User: The target is the 10 kDa chaperonin from Fusobacteriota.

Target sequence: MNIKPIGNRILVEPLKIEEKTFSGIILPNSGEAASSDTGIVVALGNIEEEIAVGDKVFFRPHSGVEIPDSDKNFLILEMEEVLAVIG

Starting minibinder: SPPYGVSERLLEEAREIIEELRRVSGDVDLVRMLSDRIELVESGELSALAARMVWAALRRRALKAVRRDPAAAGLYREAIRIFDEIIAQVN

Modelled complex:
């Protein structure tokens, strides 16, 4: 399966975040990737920014559209939802 | 053990061709990017599908370099061959 974002968008695989509990309290966002705010770019749409496949990006929490796949959760992000490129 | 079912031999060949490219290619930034992405996919951090997409992107960049860097074109063609074998193994 090949997914190519259309327009000013990128496809990202969210990175897992470590859950932290204070005093043993389980946080409501202990679920999978839905609370992630970083990910690896795996495909590019028609963007003007200097972003490449393999870049790590920081994006607005709870943003993007989840694209189901057999064993992965990819996100389509509009470039305005991307806050920074890391590395 | 190598991630995604890719043989260690192919990964070693990929690293070796990058070292040759460092000596020959005029596009220092591209060679650095190829090296960094190979480390990324070797880490096992990505899903198999994402890793395959990254390898495919490296192949596309190497293909463009064949035309843009005549002195290194033979090395970039060899890299493409290696990347194609790796892509075929990713699972």
């Amino acid at each position: 399966m090949n997914i190519k974002p259309i327009g000013n968008r990128i496809l990202v695989e969210p990175l897992k975040i470590e859950e932290k509990t204070f005093s043993g309290i389980i946080l409501p966002n202990s679920g999978e990737a839905a609370s992630s705010d970083t990910g690896i770019v795996v495909a590019l749409g028609n963007i003007e920014e200097e972003i490449a496949v393999g870049d790590k990006v920081f994006f607005r929490p709870h943003s993007g559209v989840e694209i189901p796949d057999s064993d992965k959760n990819f996100l389509i992000l509009e470039m305005e939802e991307v806050l920074a490129v890391i590395g | 053990s190598p991630p995604y079912g890719v043989s260690e031999r192919l990964l070693e060949e990929a690293r070796e061709i990058i070292e040759e490219l460092r000596r020959v290619s005029g596009d220092v930034d591209l060679v650095r990017m190829l090296s960094d992405r190979i480390e990324l996919v070797e880490s096992g951090e990505l899903s198999a599908l994402a890793a395959r997409m990254v390898w495919a992107a490296l192949r596309r960049r190497a293909l463009k370099a064949v035309r843009r860097d005549p002195a290194a074109a033979g090395l970039y063609r060899e890299a493409i061959r290696i990347f194609d074998e790796i892509i075929a193994q990713v699972n």

Expert: The structures and binding effects discussed here are all computed predictions, not measurements.

User: Could Leu40Gln+Leu49Pro in the binder weaken its interaction with the target?

Expert: Yes, it likely weakens it greatly. Leu40, in helix 2, rests on the target's Gly54, and Leu49, in helix 3, on its Lys72 and Phe74. The variant has no reliable docking position. Glutamine is polar and proline can disturb a helix, so either swap could be responsible.

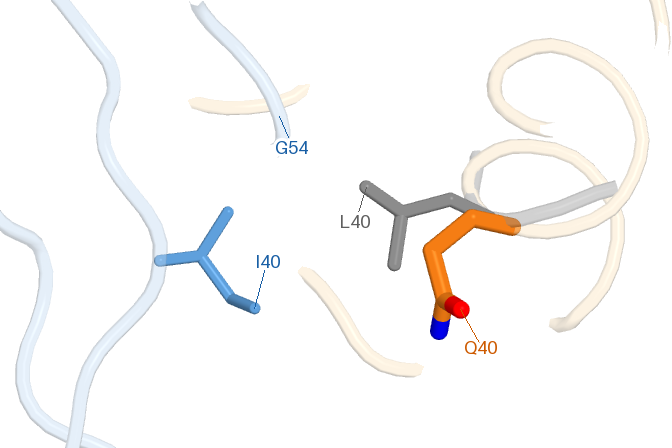
Leu40Gln on the earlier pose near target Ile40 and Gly54, with the old side chain gray, the new one orange and target residues blue. The close-ups each come from a single predicted structure, whose polar contacts are dashed; only those that persist from model to model count as bonds in the text.

User: Would Arg37Ile+Leu40Phe hurt the binder's grip?

Expert: Yes, predicted binding is far weaker. Arg37, in helix 2, forms a salt bridge with the target's Asp55 and a hydrogen bond to its Val53 backbone. Isoleucine's side chain can do neither, and phenylalanine adds bulk at 40. No convincing complex emerges, and the two effects can't be separated.

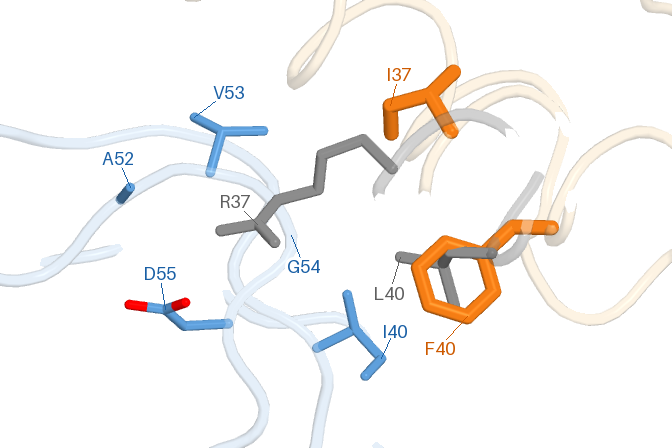
Arg37Ile+Leu40Phe on the earlier pose, with target Ile40, Val53, Gly54 and Asp55.

User: What's Ser47Leu likely to do to binding?

Expert: Likely diminish it sharply. Ser47, in the loop before helix 3, hydrogen-bonds to the target's Glu13 through both backbone and side chain, and lies against its Lys72. With leucine, the binder's placement becomes uncertain, probably because a larger, nonpolar group replaces the hydroxyl that partners Glu13.

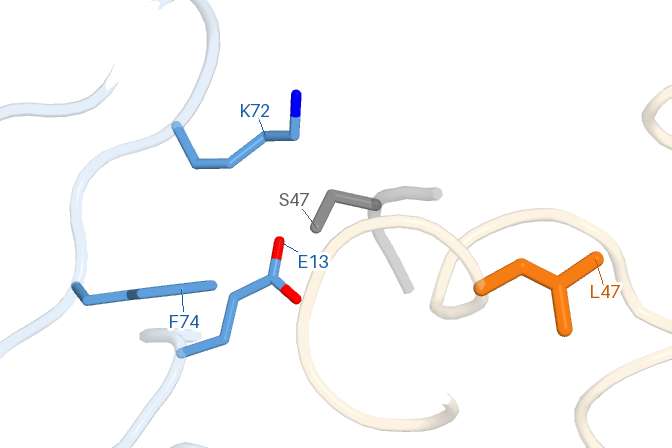
Ser47Leu on the earlier pose, with target Glu13, Lys72 and Phe74.

User: How's binding affected by Leu40Pro+Leu46Tyr?

Expert: Very negatively, by prediction. The binder's Leu40 sits against target Gly54, and its loop residue Leu46 against target Ile40. The variant finds no dependable fit. Proline may distort helix 2, or tyrosine may be too large for the loop contact.

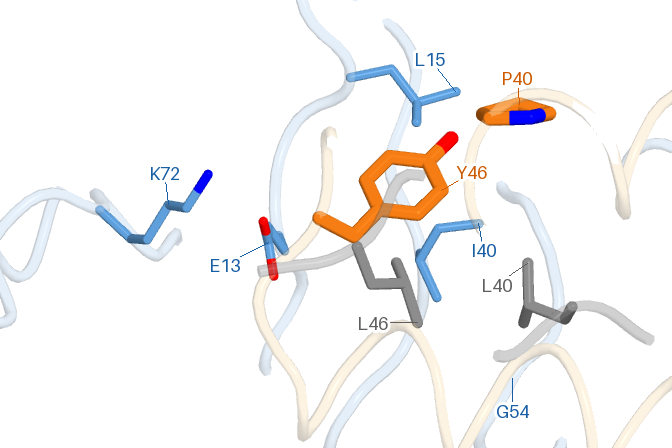
Leu40Pro+Leu46Tyr, with target Glu13, Leu15, Ile40, Gly54 and Lys72.

User: Does Ala57Gly+Arg61Lys strengthen binding?

Expert: Yes, predicted binding is far stronger, and this becomes the running best. Both swaps are in helix 3. Ala57 presses on the target's Val53, whereas glycine only grazes it. Arg61 has no lasting contact, whereas lysine brushes the target's Asp55 and Gly87.

The binder also shifts. Its Arg37 gives up target Val53, Gly54 and Asp55 to lie along Lys56 and hydrogen-bond to the Ile86 backbone, and its Met33 meets the target's Gly87. Removing a methyl group may let the helix settle differently, but neither swap can be credited alone.

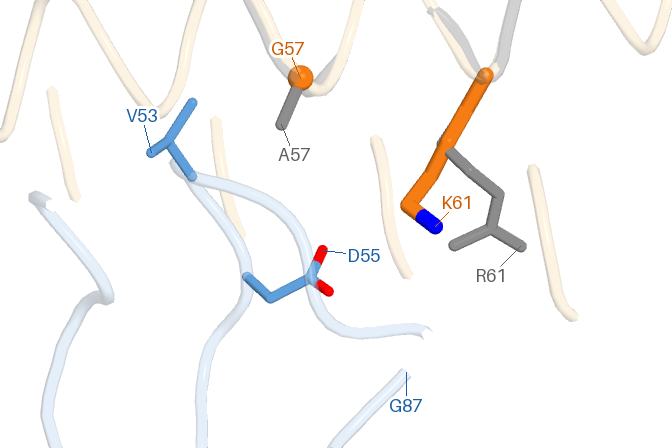
Ala57Gly+Arg61Lys, with the old binder laid onto the new pose near target Val53, Asp55 and Gly87.

User: In this next step, could Arg37Gln+Ser47Tyr weaken the interaction?

Expert: Yes, it likely falls far below the running best, with no trustworthy docking. Glutamine is shorter than arginine and may not reach the target's Ile86 backbone. Tyrosine keeps a hydroxyl at 47, but on a large ring, probably out of position for the target's Glu13.

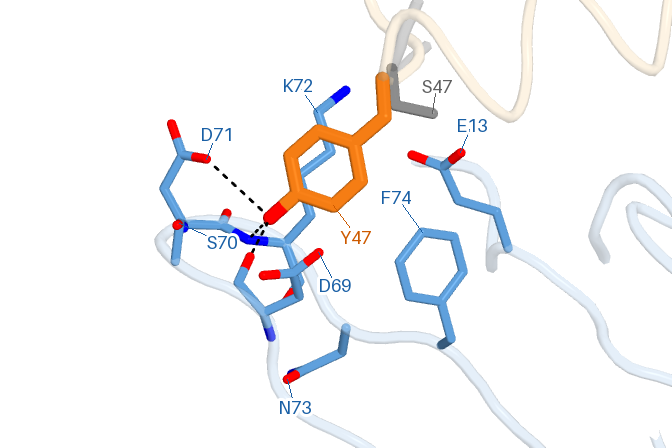
Ser47Tyr, with target Glu13 and the stretch from Asp69 to Phe74.

User: Would Ser47Asp+Leu49Phe hurt the grip?

Expert: Yes, it should weaken binding severely, and the complex is poorly defined. Aspartate would put a negative charge beside the target's acidic Glu13. Leu49, which in the shifted pose lies on the target's Met1 and Val42, becomes a rigid ring. Repulsion and crowding are both plausible.

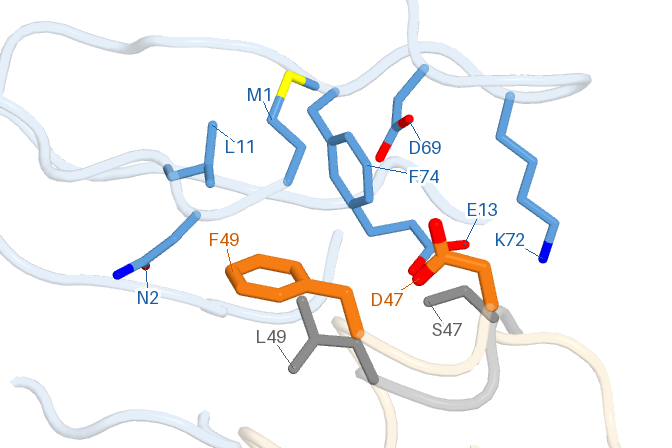
Ser47Asp+Leu49Phe, with target Met1, Glu13, Asp69, Lys72 and Phe74.

User: What's Leu49Ser likely to do?

Expert: Likely diminish binding greatly. This swap alone leaves the binder without a clear placement. Serine is small and polar, so it presumably can't replace leucine's hydrophobic contact with the target's Met1 and Val42.

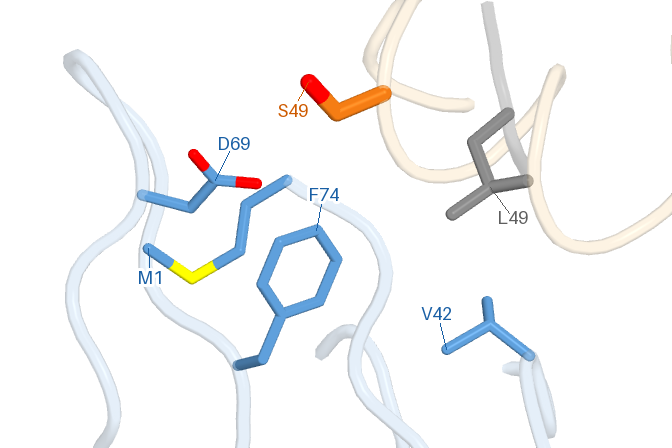
Leu49Ser, with target Met1, Val42, Asp69 and Phe74.

User: How's binding affected by Ala50Glu?

Expert: The predicted effect is strongly negative. Ala50, early in helix 3, tucks against the target's Glu13 and Ile40. Glutamate yields no credible complex, perhaps because it is too long for the space and brings a like charge toward Glu13.

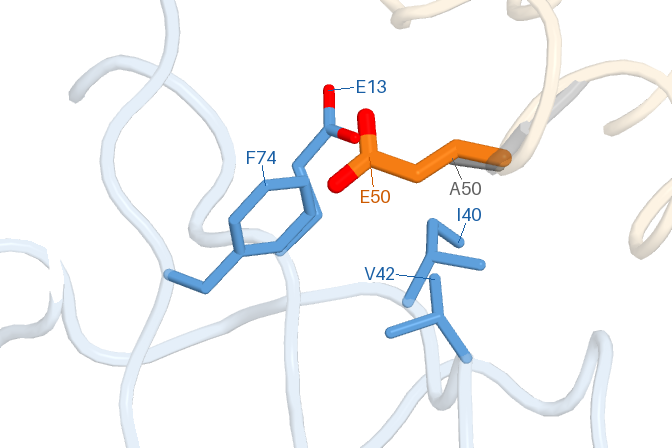
Ala50Glu on the earlier pose, with target Glu13, Ile40, Val42 and Phe74.

User: Does Arg67Glu strengthen binding?

Expert: No, predicted binding stays about the same, and the running best keeps Arg67. Neither residue makes steady contact with the target from this far along helix 3, which probably explains why reversing the charge matters so little.

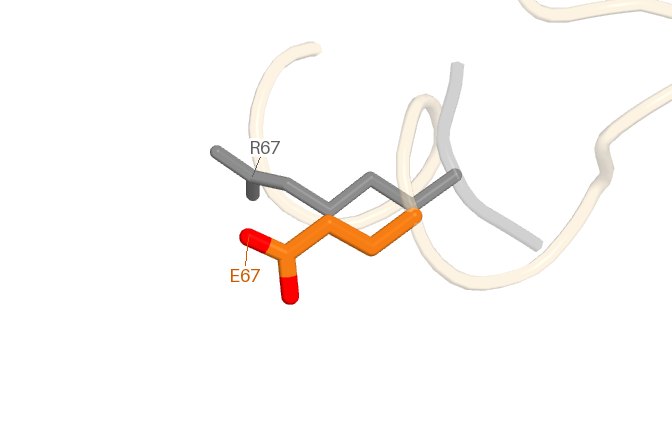
Arg67Glu, with no target residue near enough to draw.

User: Could Ile18Val+Val54Ile weaken the interaction?

Expert: Yes, it likely weakens it a great deal. Ile18, in helix 1, has no regular target contact, while Val54, in helix 3, meets the target's Ile40. Conservative as the swaps are, the docking becomes unreliable. The extra carbon at 54 may crowd the interface, or the smaller residue at 18 may loosen the binder's fold.

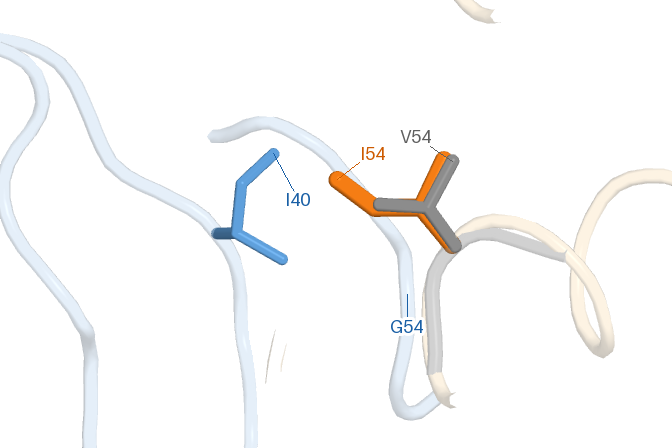
Val54Ile on the earlier pose, with target Ile40 and Gly54.

User: Would Leu40Trp+Ser47Lys hurt the grip?

Expert: Yes, the expected loss is large, with no well-defined complex. The binder's Leu40 now nestles against target Leu15 and Ile40, where tryptophan may not fit. Lysine could in principle pair with the target's Glu13, but its long chain is unlikely to reproduce serine's close hydrogen bond. Either could be the cause.

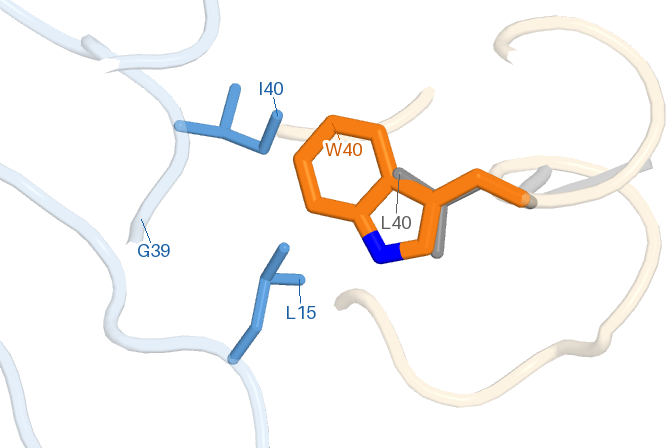
Leu40Trp on the earlier pose, with target Leu15, Gly39 and Ile40.

User: What's Ala50Leu likely to do to binding?

Expert: Likely diminish it sharply. Alanine's snug contact with the target's Glu13 and Ile40 gives way to an uncertain placement. Since uncharged leucine fares as poorly as glutamate, size is the likelier limit at this position.

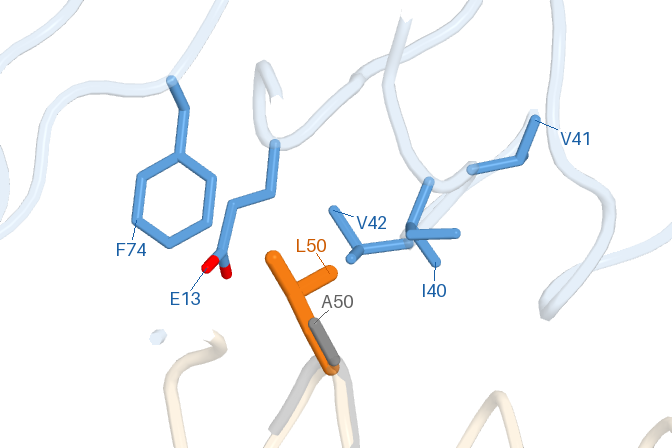
Ala50Leu on the earlier pose, with target Glu13, Ile40, Val41, Val42 and Phe74.

User: How's binding affected by Ala56Ile?

Expert: Positively, by prediction, so Ile56 joins Gly57 and Lys61 in the running best. Ala56, in helix 3, has no steady target contact, while isoleucine just reaches the target's Val53. The binder's Leu49 also gains contact with target Phe74, and its Arg60 with target Ala52. The direct touch is light, so the benefit may come partly from better seating of the helix.

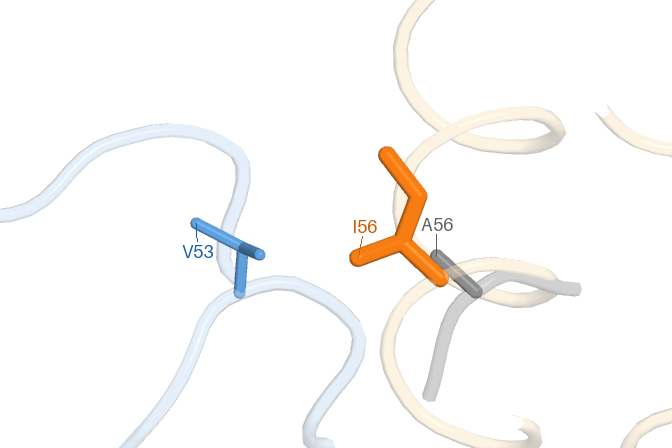
Ala56Ile, with target Val53.

User: Does Met53Glu strengthen binding?

Expert: No, predicted binding gets far weaker. Met53, in helix 3, spans the target's Val42 and Val53, and glutamate keeps only Val53. The binder also loses Leu49's contact with target Val42, Arg60's with target Ala52, and a hydrogen bond from Glu45's backbone to target Lys72. A charge probably sits poorly on this hydrophobic patch.

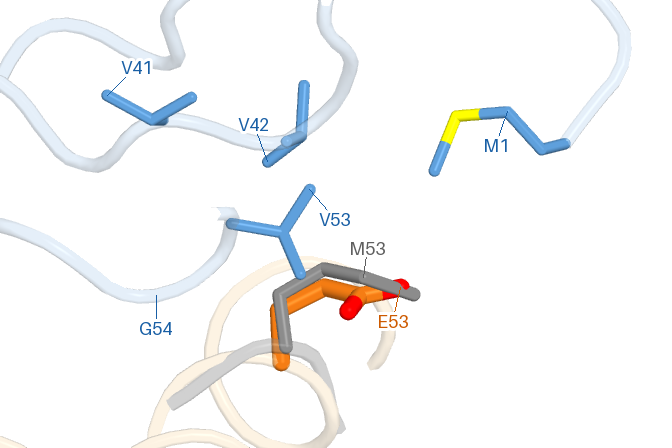
Met53Glu, with target Met1, Val41, Val42, Val53 and Gly54.

User: Could Arg37Tyr+Lys61Met weaken the interaction?

Expert: Yes, it likely weakens it greatly. Tyrosine keeps arginine's contacts with the target's Lys56 and Ile86, even adding a hydrogen bond to the Lys56 backbone. But methionine loses the salt bridge that Lys61 makes with target Asp55 in the running best, and the binder's Glu45 loses its hydrogen bond to the target's Lys16 backbone. The missing salt bridge is a reasonable suspect, though the swaps aren't tested separately.

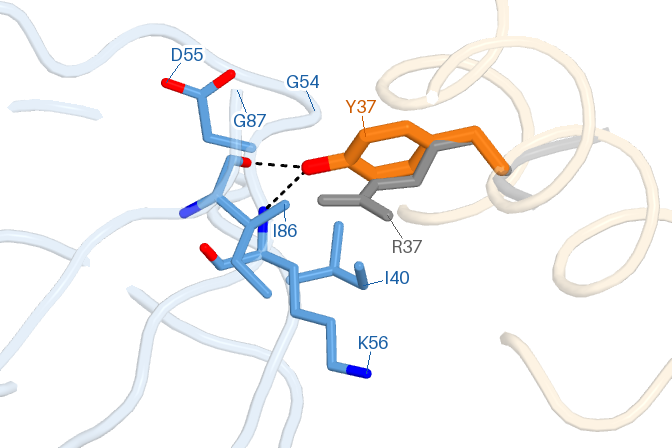
Arg37Tyr, with target Ile40, Asp55, Lys56, Ile86 and Gly87.

User: Would Ile56Glu hurt the grip?

Expert: Yes, it should weaken binding, though more moderately than the previous step. Glutamate loses the light touch on the target's Val53. The binder's Arg60 also leaves target Ala52, and its Glu45 loses hydrogen bonds to target Lys16 and Lys72. Since isoleucine outdoes both alanine and glutamate, a sizeable hydrophobic group seems to suit this spot.

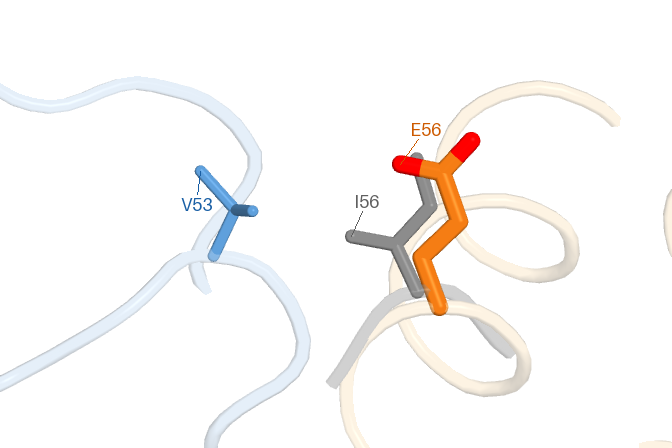
Ile56Glu, with target Val53.

User: Which design comes out best overall?

Expert: The one carrying Ala56Ile+Ala57Gly+Arg61Lys. It has a confidently modelled interface and is predicted to bind far better than the starting design.

Its sequence: SPPYGVSERLLEEAREIIEELRRVSGDVDLVRMLSDRIELVESGELSALAARMVWIGLRRKALKAVRRDPAAAGLYREAIRIFDEIIAQVN

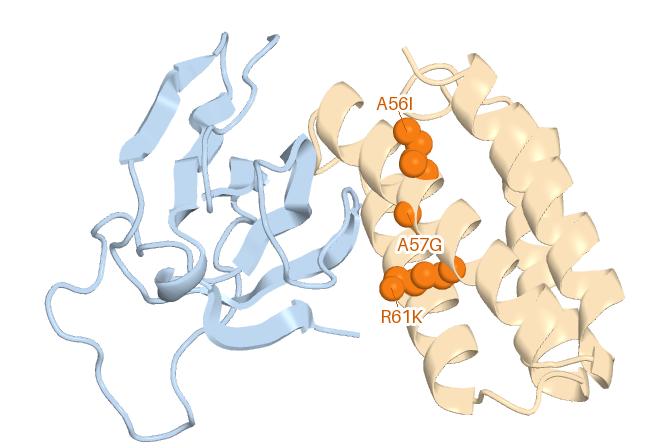
The final complex, with the target pale blue, the binder pale orange and the changed side chains as orange spheres.

User: What does this target want from a binder?

Expert: The predictions favor a closely fitted hydrophobic center. The binder's Leu49 covers target Val42 and Phe74, its Met53 covers Val42 and Val53, and its Leu40 and Val54 meet the target's Ile40. Position 50 appears to need something as small as alanine, while 56 benefits from isoleucine near target Val53.

Around that center, they favor well-placed polar groups: Ser47 bonding to target Glu13, Glu45 to target Lys16 and Lys72, Arg37 to the target's Ile86 backbone, and Lys61 pairing with target Asp55. Gly57 and Lys61 are supported as a pair.

They argue against polar or charged side chains at 49 and 53, larger ones at 47 and 50, and glutamate at 56. Leu40 and Val54 are safest kept, although they change only alongside other swaps. Reversing the charge at 67, away from the interface, makes little predicted difference.